# Substitutions in a minibinder against a probable uroporphyrin-III C-methyltransferase

A loop tryptophan, flanked by leucine and proline and surrounded by arginines and lysines, marked the site on the target, a probable uroporphyrin-III C-methyltransferase. A 67-residue, three-helix minibinder faced it. All structures and changes in binding were predicted by computation, and none was checked experimentally.

Target sequence: MAKVGVRVKVKRIYWPRDPDDGPWVLVERLWPRGVRRGSVDLWMKEAAPSPELRKWFSHDPSKWEEFRTRYLEELSRNPAVEELLEIARRGNVTLVYSARDEEHNGAVVLREFLEKALEG

Starting binder sequence: QNEEEEEEYREIVESLDEDAEEEGMTEEEIREYMAFYAKDQGMSPAEAERILEEVLRRFRARKAAAQ

Computed backbone of the complex, before any changes:
């Protein structure tokens, strides 16, 4: 059962930080343009979609369902996810992304994965 | 100002270079990946070329060292 008050948030990295965001974790393989190094608390590129998957998806919404399926499969085999789960168990955490599409990006899928894992 | 821009440039170059190495990319694959990144980030052609030039320089240096 997930703890009351523990929340995995998703935000564009260019939005303002809120007091209850907890650590800002960048889960992108490539450093985003216009972002200072000090604006993220942790860069966990190892949990991001593989370069091949990210390039194939290219933020194309018509590919969303296949991207989601493939990224969930990558996450299920990815040992780096355990570190992120430990962070999320300790309190709120915010996954940050640079994409303009707020609904079709890797952070949304990662939040879904983490929320399911935290329920267990 | 320029220090912040140079720090950003360095992080972008490093992240692209690391991905290229980890994925075993060819030079053509690096060019395609950079084109994707430039479009994704709204990058001018001049910015993109500067980054690509340095990433390819590092790639070629790694290839030369590996023989």
């Amino acid at each position: 059962m997930a703890k009351v008050g523990v929340r995995v948030k998703v935000k564009r990295i260019y939005w303002p930080r809120d007091p209850d965001d907890g650590p800002w974790v960048l889960v992108e393989r490539l450093w985003p343009r216009g972002v200072r190094r000090g604006s993220v608390d942790l860069w966990m590129k190892e949990a991001a979609p593989s370069p091949e998957l990210r390039k194939w998806f290219s933020h194309d919404p018509s590919k969303w369902e296949e991207f989601r399926t493939r990224y969930l499969e990558e996450l299920s085999r990815n040992p780096a996810v355990e570190e992120l789960l430990e962070i999320a168990r300790r309190g709120n955490v915010t996954l940050v992304y640079s994409a303009r599409d707020e609904e079709h990006n890797g952070a949304v899928v990662l939040r879904e994965f983490l929320e399911k894992a935290l329920e267990g | 100002q320029n220090e912040e821009e140079e720090e950003e440039y360095r992080e972008i170059v490093e992240s692209l270079d690391e991905d290229a190495e980890e994925e075993g990319m060819t030079e053509e694959e690096i060019r395609e990946y950079m084109a994707f990144y430039a479009k994704d980030q709204g990058m001018s052609p001049a910015e993109a070329e500067r980054i690509l030039e340095e990433v390819l320089r590092r790639f070629r240096a790694r290839k030369a060292a590996a023989q």

Each round modified the incumbent, the best design so far, and was compared with it.

## Leucine 16 to threonine, tyrosine 37 to histidine

Introduced into the binder, leucine 16 to threonine and tyrosine 37 to histidine conserved predicted affinity and were not retained. Threonine largely withdrew from target Leu30. Histidine kept tyrosine's contact with that leucine and its hydrogen bond to the target's Trp31 backbone, adding another to target Arg54.

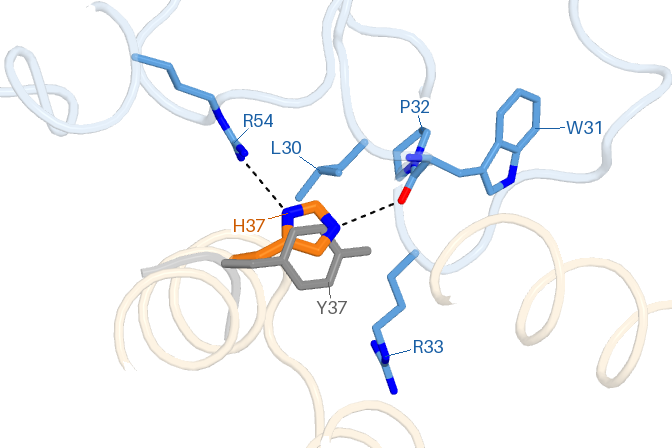
Binder tyrosine 37 (gray) to histidine (orange), with target Leu30, Trp31, Pro32, Arg33 and Arg54 (blue). Each close-up shows one of several predicted models, with close polar atoms joined by dashes; only those that persist from model to model count as bonds in the text.

## Glutamate 32 to glutamine, aspartate 40 to glutamate

Glutamate 32 to glutamine with aspartate 40 to glutamate appeared to have little effect on predicted binding, and the incumbent stayed. Position 32 lost a seemingly dispensable salt bridge to target Lys55. Position 40 left target His59 but remained paired with target Arg54.

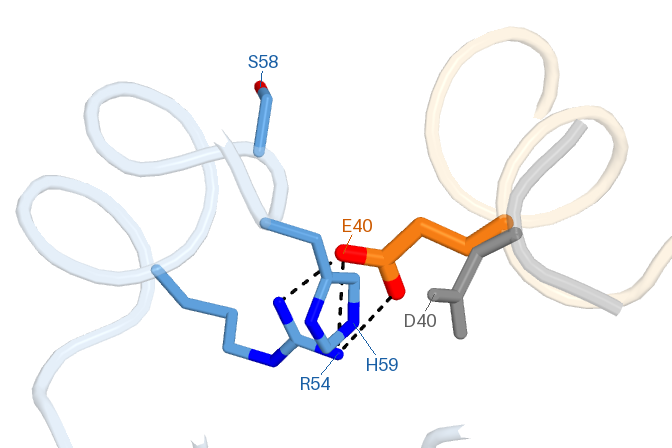
Binder aspartate 40 to glutamate, with target Arg54, Ser58 and His59.

## Aspartate 19 to valine

Aspartate 19 to valine was expected to raise affinity greatly, and the variant became the incumbent. This first-helix position gave up a salt bridge to target Arg29 while staying against target Leu30 and Pro51, nonpolar neighbors that probably suited valine better than a carboxylate. Binder Tyr33 and Tyr37 gained hydrogen bonds to the target backbone at Pro51 and Leu30, respectively.

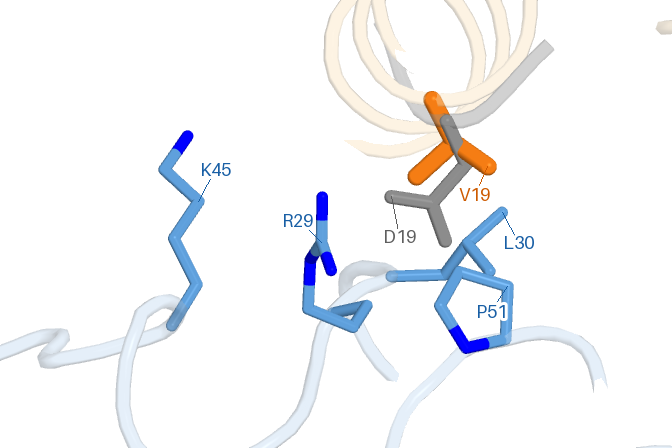
Binder aspartate 19 to valine, with target Arg29, Leu30 and Pro51.

## Valine 19 to glutamate

The valine 19 to glutamate variant was predicted to bind far less avidly than the incumbent. The salt bridge to target Arg29 returned, and the newly gained tyrosine hydrogen bonds disappeared. Both acids thus fared poorly here, suggesting that the ion pair did not repay partial burial of a charge.

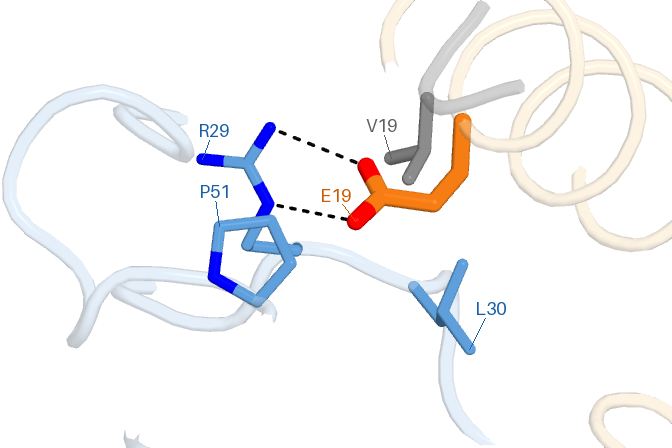
Binder valine 19 to glutamate, with target Arg29, Leu30 and Pro51.

## Isoleucine 12 to leucine, aspartate 40 to glutamate

Against the incumbent, isoleucine 12 to leucine with aspartate 40 to glutamate gave weaker computed binding. Position 12 shifted from target Trp31 to Leu30, whereas position 40 kept its bonds to target Arg54 and His59. The lost tryptophan contact was the likelier cause, although it was not isolated.

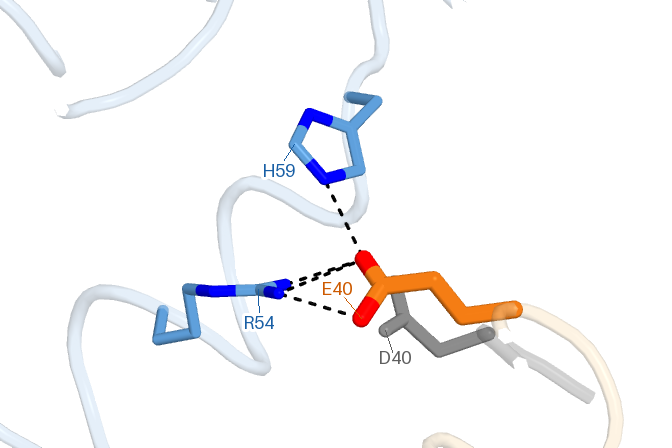
Binder aspartate 40 to glutamate, with target Arg54 and His59.

## Glutamate 22 to aspartate, phenylalanine 36 to glycine

Given glutamate 22 to aspartate and phenylalanine 36 to glycine, the binder was predicted to bind far worse. The shorter acid lost its salt bridge to target Arg29. Glycine removed the ring lying against target Arg54, Lys55 and Ser58, and may also have loosened the binder's second helix.

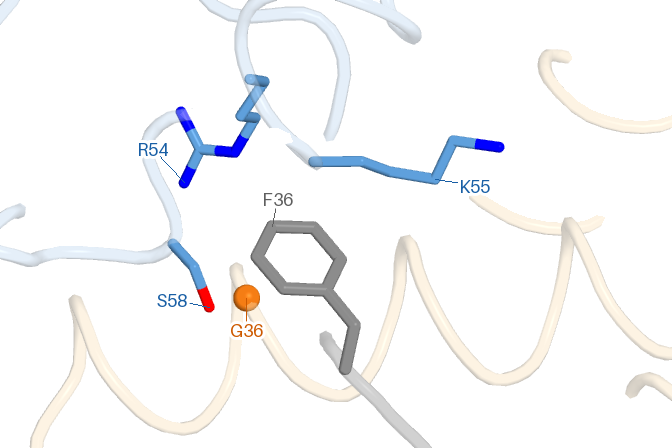
Binder phenylalanine 36 to glycine, with target Arg54, Lys55 and Ser58.

## Phenylalanine 36 to aspartate

Introduced alone, phenylalanine 36 to aspartate compromised predicted affinity. Aspartate formed a salt bridge with target Arg54 and a hydrogen bond with target Ser58, but these apparently could not replace the ring's broad contact. The long hydrocarbon stems of arginine and lysine can serve as a nonpolar surface.

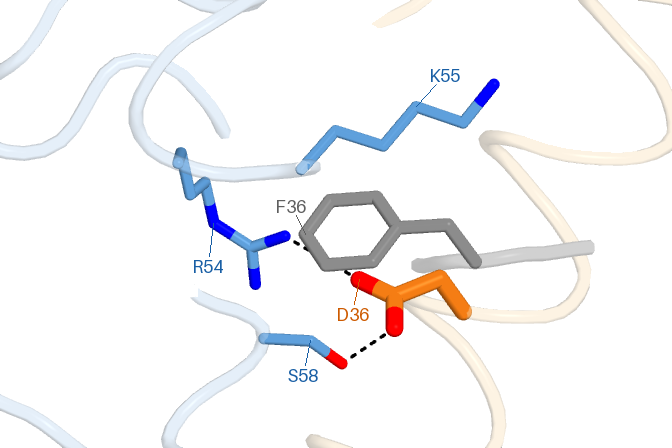
Binder phenylalanine 36 to aspartate, with target Arg54, Lys55 and Ser58.

## Glutamate 8 to proline

Glutamate 8 to proline appeared to impair modelled binding. Proline still met target Gly34 but lost the hydrogen bond to its backbone and the contact with target Arg33. Binder Glu4 also lost its salt bridge to target Arg36, consistent with proline disturbing the first helix.

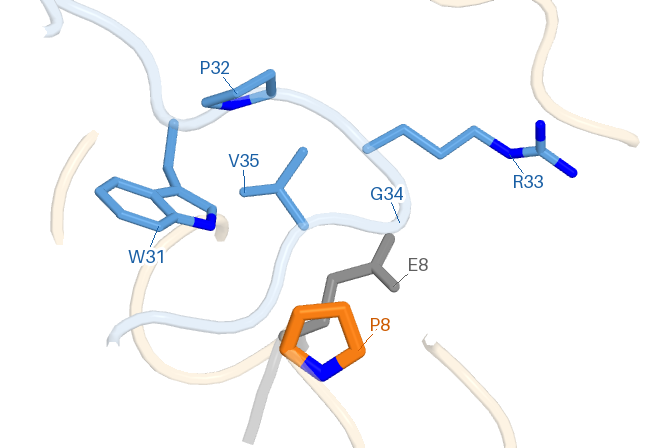
Binder glutamate 8 to proline, with the target loop from Trp31 to Val35.

## Glutamate 7 to tyrosine, glutamate 22 to aspartate

Glutamate 7 to tyrosine with glutamate 22 to aspartate was expected to leave affinity intact, and neither was kept. Tyrosine stayed against target Arg37 and also reached target Trp31, without evident benefit. This time aspartate preserved the salt bridge to target Arg29, suggesting that glycine 36 had driven the earlier paired loss.

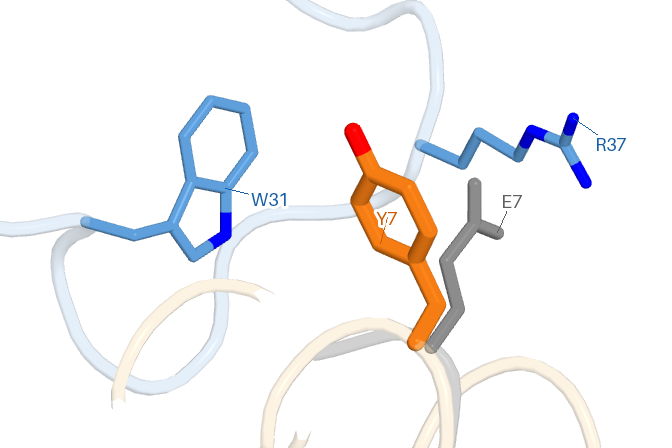
Binder glutamate 7 to tyrosine, with target Trp31 and Arg37.

## Serine 15 to asparagine, phenylalanine 36 to tyrosine

The variant combining serine 15 to asparagine and phenylalanine 36 to tyrosine was predicted to bind far less avidly. Asparagine added a hydrogen bond to the target's Arg29 backbone, and tyrosine added one to target Arg54 while leaving Ser58. However, binder Glu11 and Ile12 lost contact with target Trp31. Crowding by asparagine was plausible, but the substitutions were not separated.

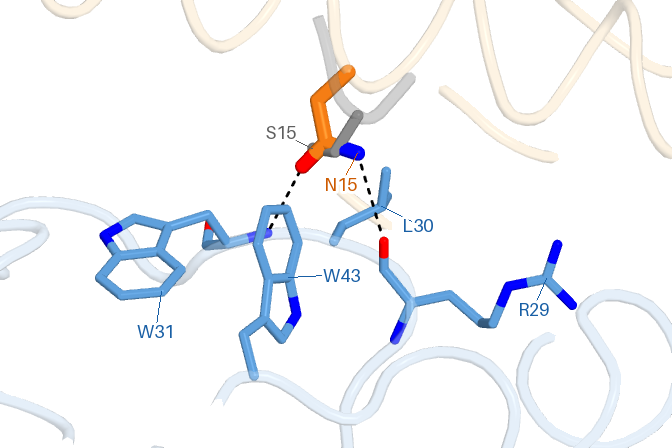
Binder serine 15 to asparagine, with target Arg29, Leu30, Trp31 and Trp43.

## Phenylalanine 36 to arginine, aspartate 40 to glutamate

Relative to the incumbent, phenylalanine 36 to arginine with aspartate 40 to glutamate gave much weaker predicted binding. Position 40 kept its salt bridge to target Arg54, but arginine only grazed target Lys55 and Ser58, and binder Tyr33 disengaged from target Pro51 and Lys55. A cation in place of the ring probably suited this basic patch poorly.

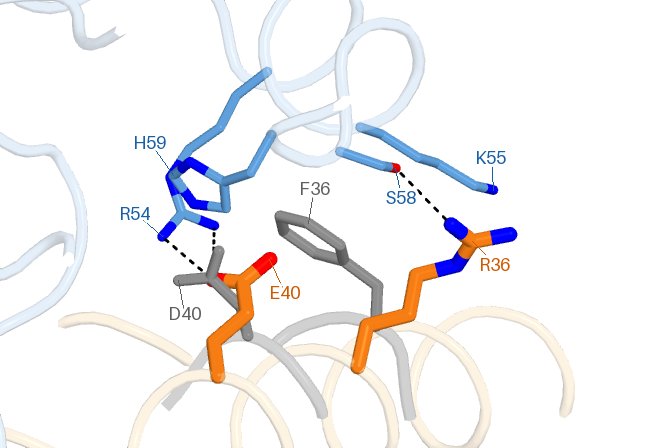
Binder phenylalanine 36 to arginine and aspartate 40 to glutamate, with target Arg54, Lys55, Ser58 and His59.

## Tyrosine 37 to phenylalanine, glutamine 41 to methionine

With tyrosine 37 to phenylalanine and glutamine 41 to methionine, the binder was expected to bind much worse. Both positions stayed against the target loop, but position 37 lost hydrogen bonds to its backbone at Leu30 and Trp31, and position 41 lost those to the target's Arg33 backbone and Ser98. Shape alone seemed insufficient, though each substitution's share remained unknown.

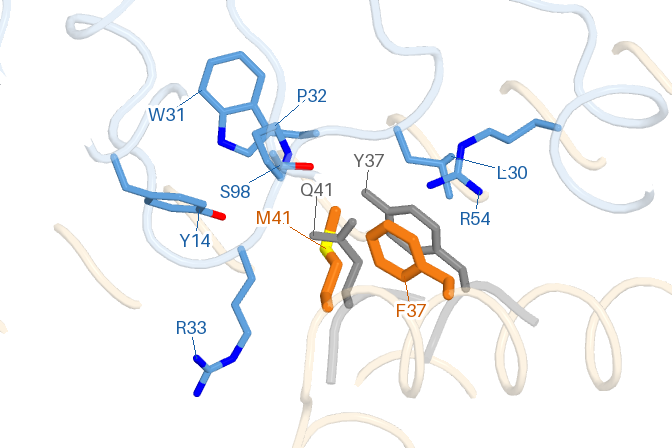
Binder tyrosine 37 to phenylalanine and glutamine 41 to methionine, with target Leu30 to Arg33 and Ser98.

## Glutamate 11 to asparagine, tyrosine 33 to histidine

Introduced together, glutamate 11 to asparagine and tyrosine 33 to histidine compromised computed affinity. Asparagine retained target Trp31 but no longer reached Arg37, while histidine retained target Leu30 but lost Pro51 and Lys55. Either smaller side chain could have contributed.

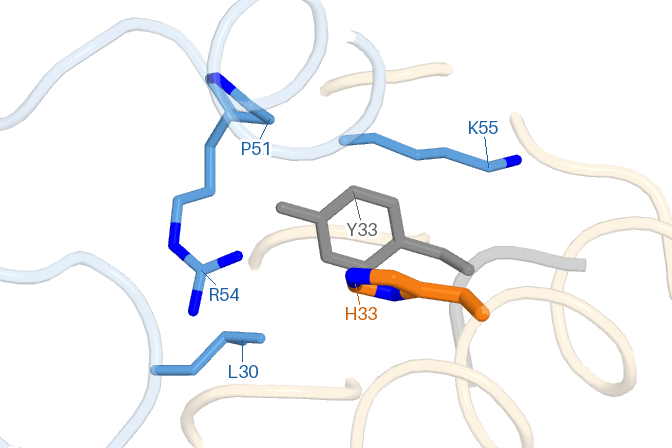
Binder tyrosine 33 to histidine, with target Leu30, Pro51, Arg54 and Lys55.

## Glutamate 11 to lysine, aspartate 40 to arginine

Glutamate 11 to lysine with aspartate 40 to arginine appeared to impair predicted binding severely. The complex could not be modelled reliably, so the new contacts were unknown. The original acids had adjoined target Arg37 and Arg54, making charge repulsion a reasonable inference.

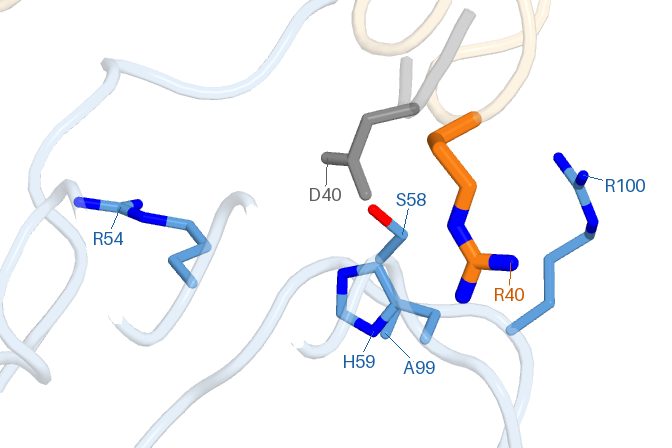
Binder aspartate 40 to arginine, with target Arg54, His59 and Arg100.

## Glutamate 23 to leucine, methionine 43 to asparagine

Glutamate 23 to leucine with methionine 43 to asparagine was expected to raise affinity, and both joined Val19 in the incumbent. Leucine replaced a charge against target Pro51, plausibly a better match for that nonpolar ring. Asparagine, in a binder loop, largely relinquished methionine's contact with target Arg33. No contacts were gained and some were lost elsewhere, leaving the cause uncertain.

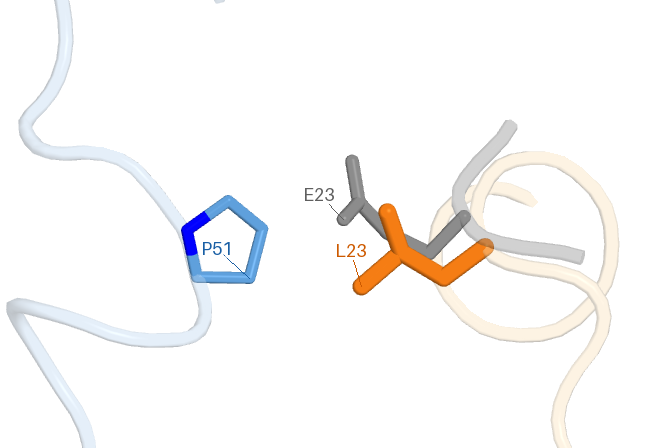
Binder glutamate 23 to leucine, with target Pro51.

## Glutamate 7 to glutamine, leucine 23 to tryptophan

The variant carrying glutamate 7 to glutamine and leucine 23 to tryptophan was predicted to bind far less avidly than the new incumbent. Position 7 drew back from target Arg37. Tryptophan spread beyond target Pro51 onto Ser50 and Glu52, and binder Glu22 lost its salt bridge to target Arg29, perhaps because of the added bulk.

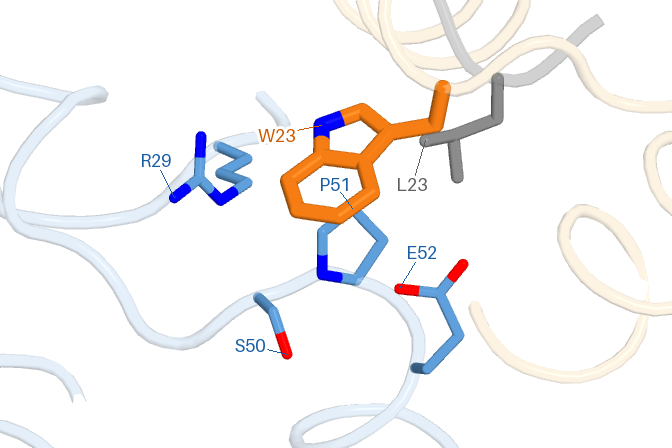
Binder leucine 23 to tryptophan, with target Arg29, Ser50, Pro51 and Glu52.

## Phenylalanine 36 to methionine

Compared with the incumbent, phenylalanine 36 to methionine gave weaker modelled binding. The ring had rested on target Arg54 and Lys55, whereas methionine met target Ser58 instead. A flat aromatic face therefore seemed to offer more than hydrophobicity alone.

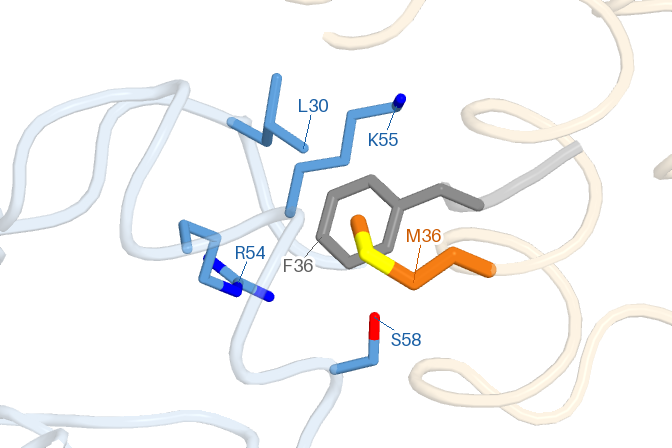
Binder phenylalanine 36 to methionine, with target Arg54, Lys55 and Ser58.

## Glutamate 8 to isoleucine, glutamate 11 to leucine

Given glutamate 8 to isoleucine and glutamate 11 to leucine, the binder was predicted to bind better, and both were kept. Isoleucine traded a hydrogen bond to the target's Gly34 backbone for wider contact across target Gly34, Val35 and Arg36. Leucine lay against target Trp31 and Arg37, as glutamate had. Nonpolar coverage of the loop probably helped, although neither substitution was tried alone.

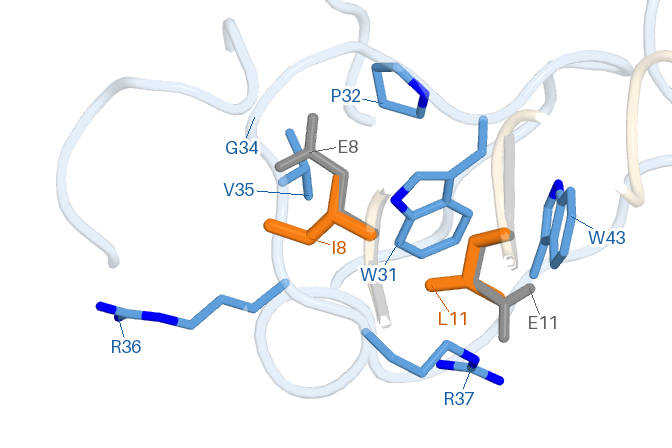
Binder glutamate 8 to isoleucine and glutamate 11 to leucine, with target Trp31 and Gly34 to Arg37.

## Asparagine 2 to serine, serine 44 to threonine

Introduced into the binder's loops, asparagine 2 to serine and serine 44 to threonine conserved predicted affinity, and the incumbent stood. Neither original residue had steadily contacted the target. The new serine remained unengaged, and threonine merely brushed target Arg33.

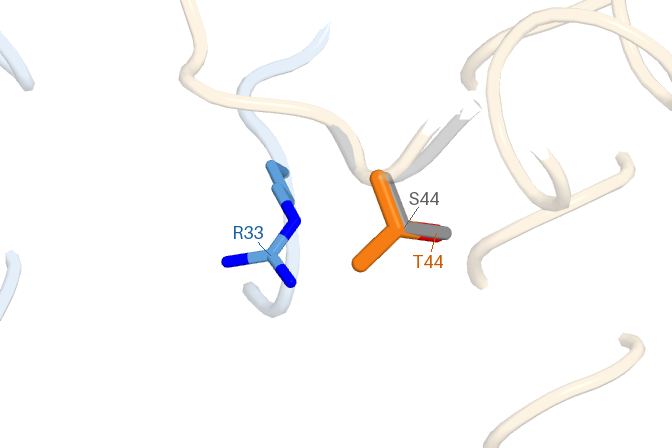
Binder serine 44 to threonine, with target Arg33.

## The final design and the target's preferences

The best design combined aspartate 19 to valine, glutamate 23 to leucine, methionine 43 to asparagine, glutamate 8 to isoleucine and glutamate 11 to leucine. It was predicted to bind far better than the starting design, with a confidently modelled interface.

Final binder sequence: QNEEEEEIYRLIVESLDEVAEELGMTEEEIREYMAFYAKDQGNSPAEAERILEEVLRRFRARKAAAQ

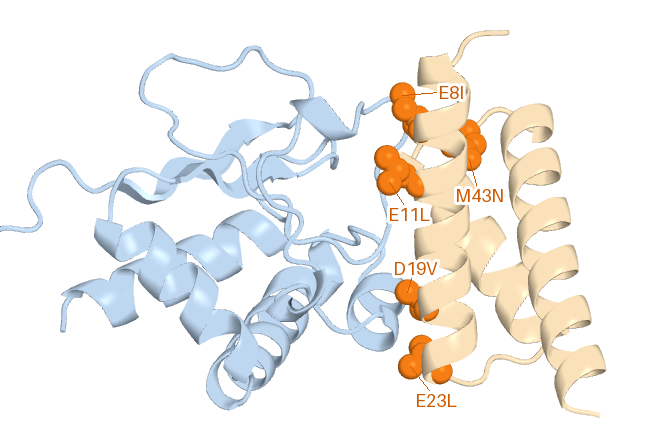
The final complex, with the target pale blue, the binder pale orange and the substituted side chains as orange spheres.

Despite the site's positive charge, the predictions favored moderately sized aliphatic residues along the binder's first helix: Val19 most clearly, with Leu23, against target Pro51, and Ile8, Leu11 and Ile12 along the target's Trp31 loop. On the second helix, Phe36 against target Arg54 and Lys55 was preferred to every variant that replaced it.

Paired substitutions, which were less decisive, supported keeping the binder's small Ser15, its large aromatic Tyr33, and Tyr37 and Gln41 as hydrogen-bonding partners for the target backbone. They also pointed to acids at binder positions 22 and 40, opposite target Arg29 and Arg54.

The predictions disfavored acids at binder positions 19 and 36, even when they formed salt bridges, and proline at position 8. With less certain attribution, they also argued against tryptophan at position 23 and new positive charges facing the target's arginines.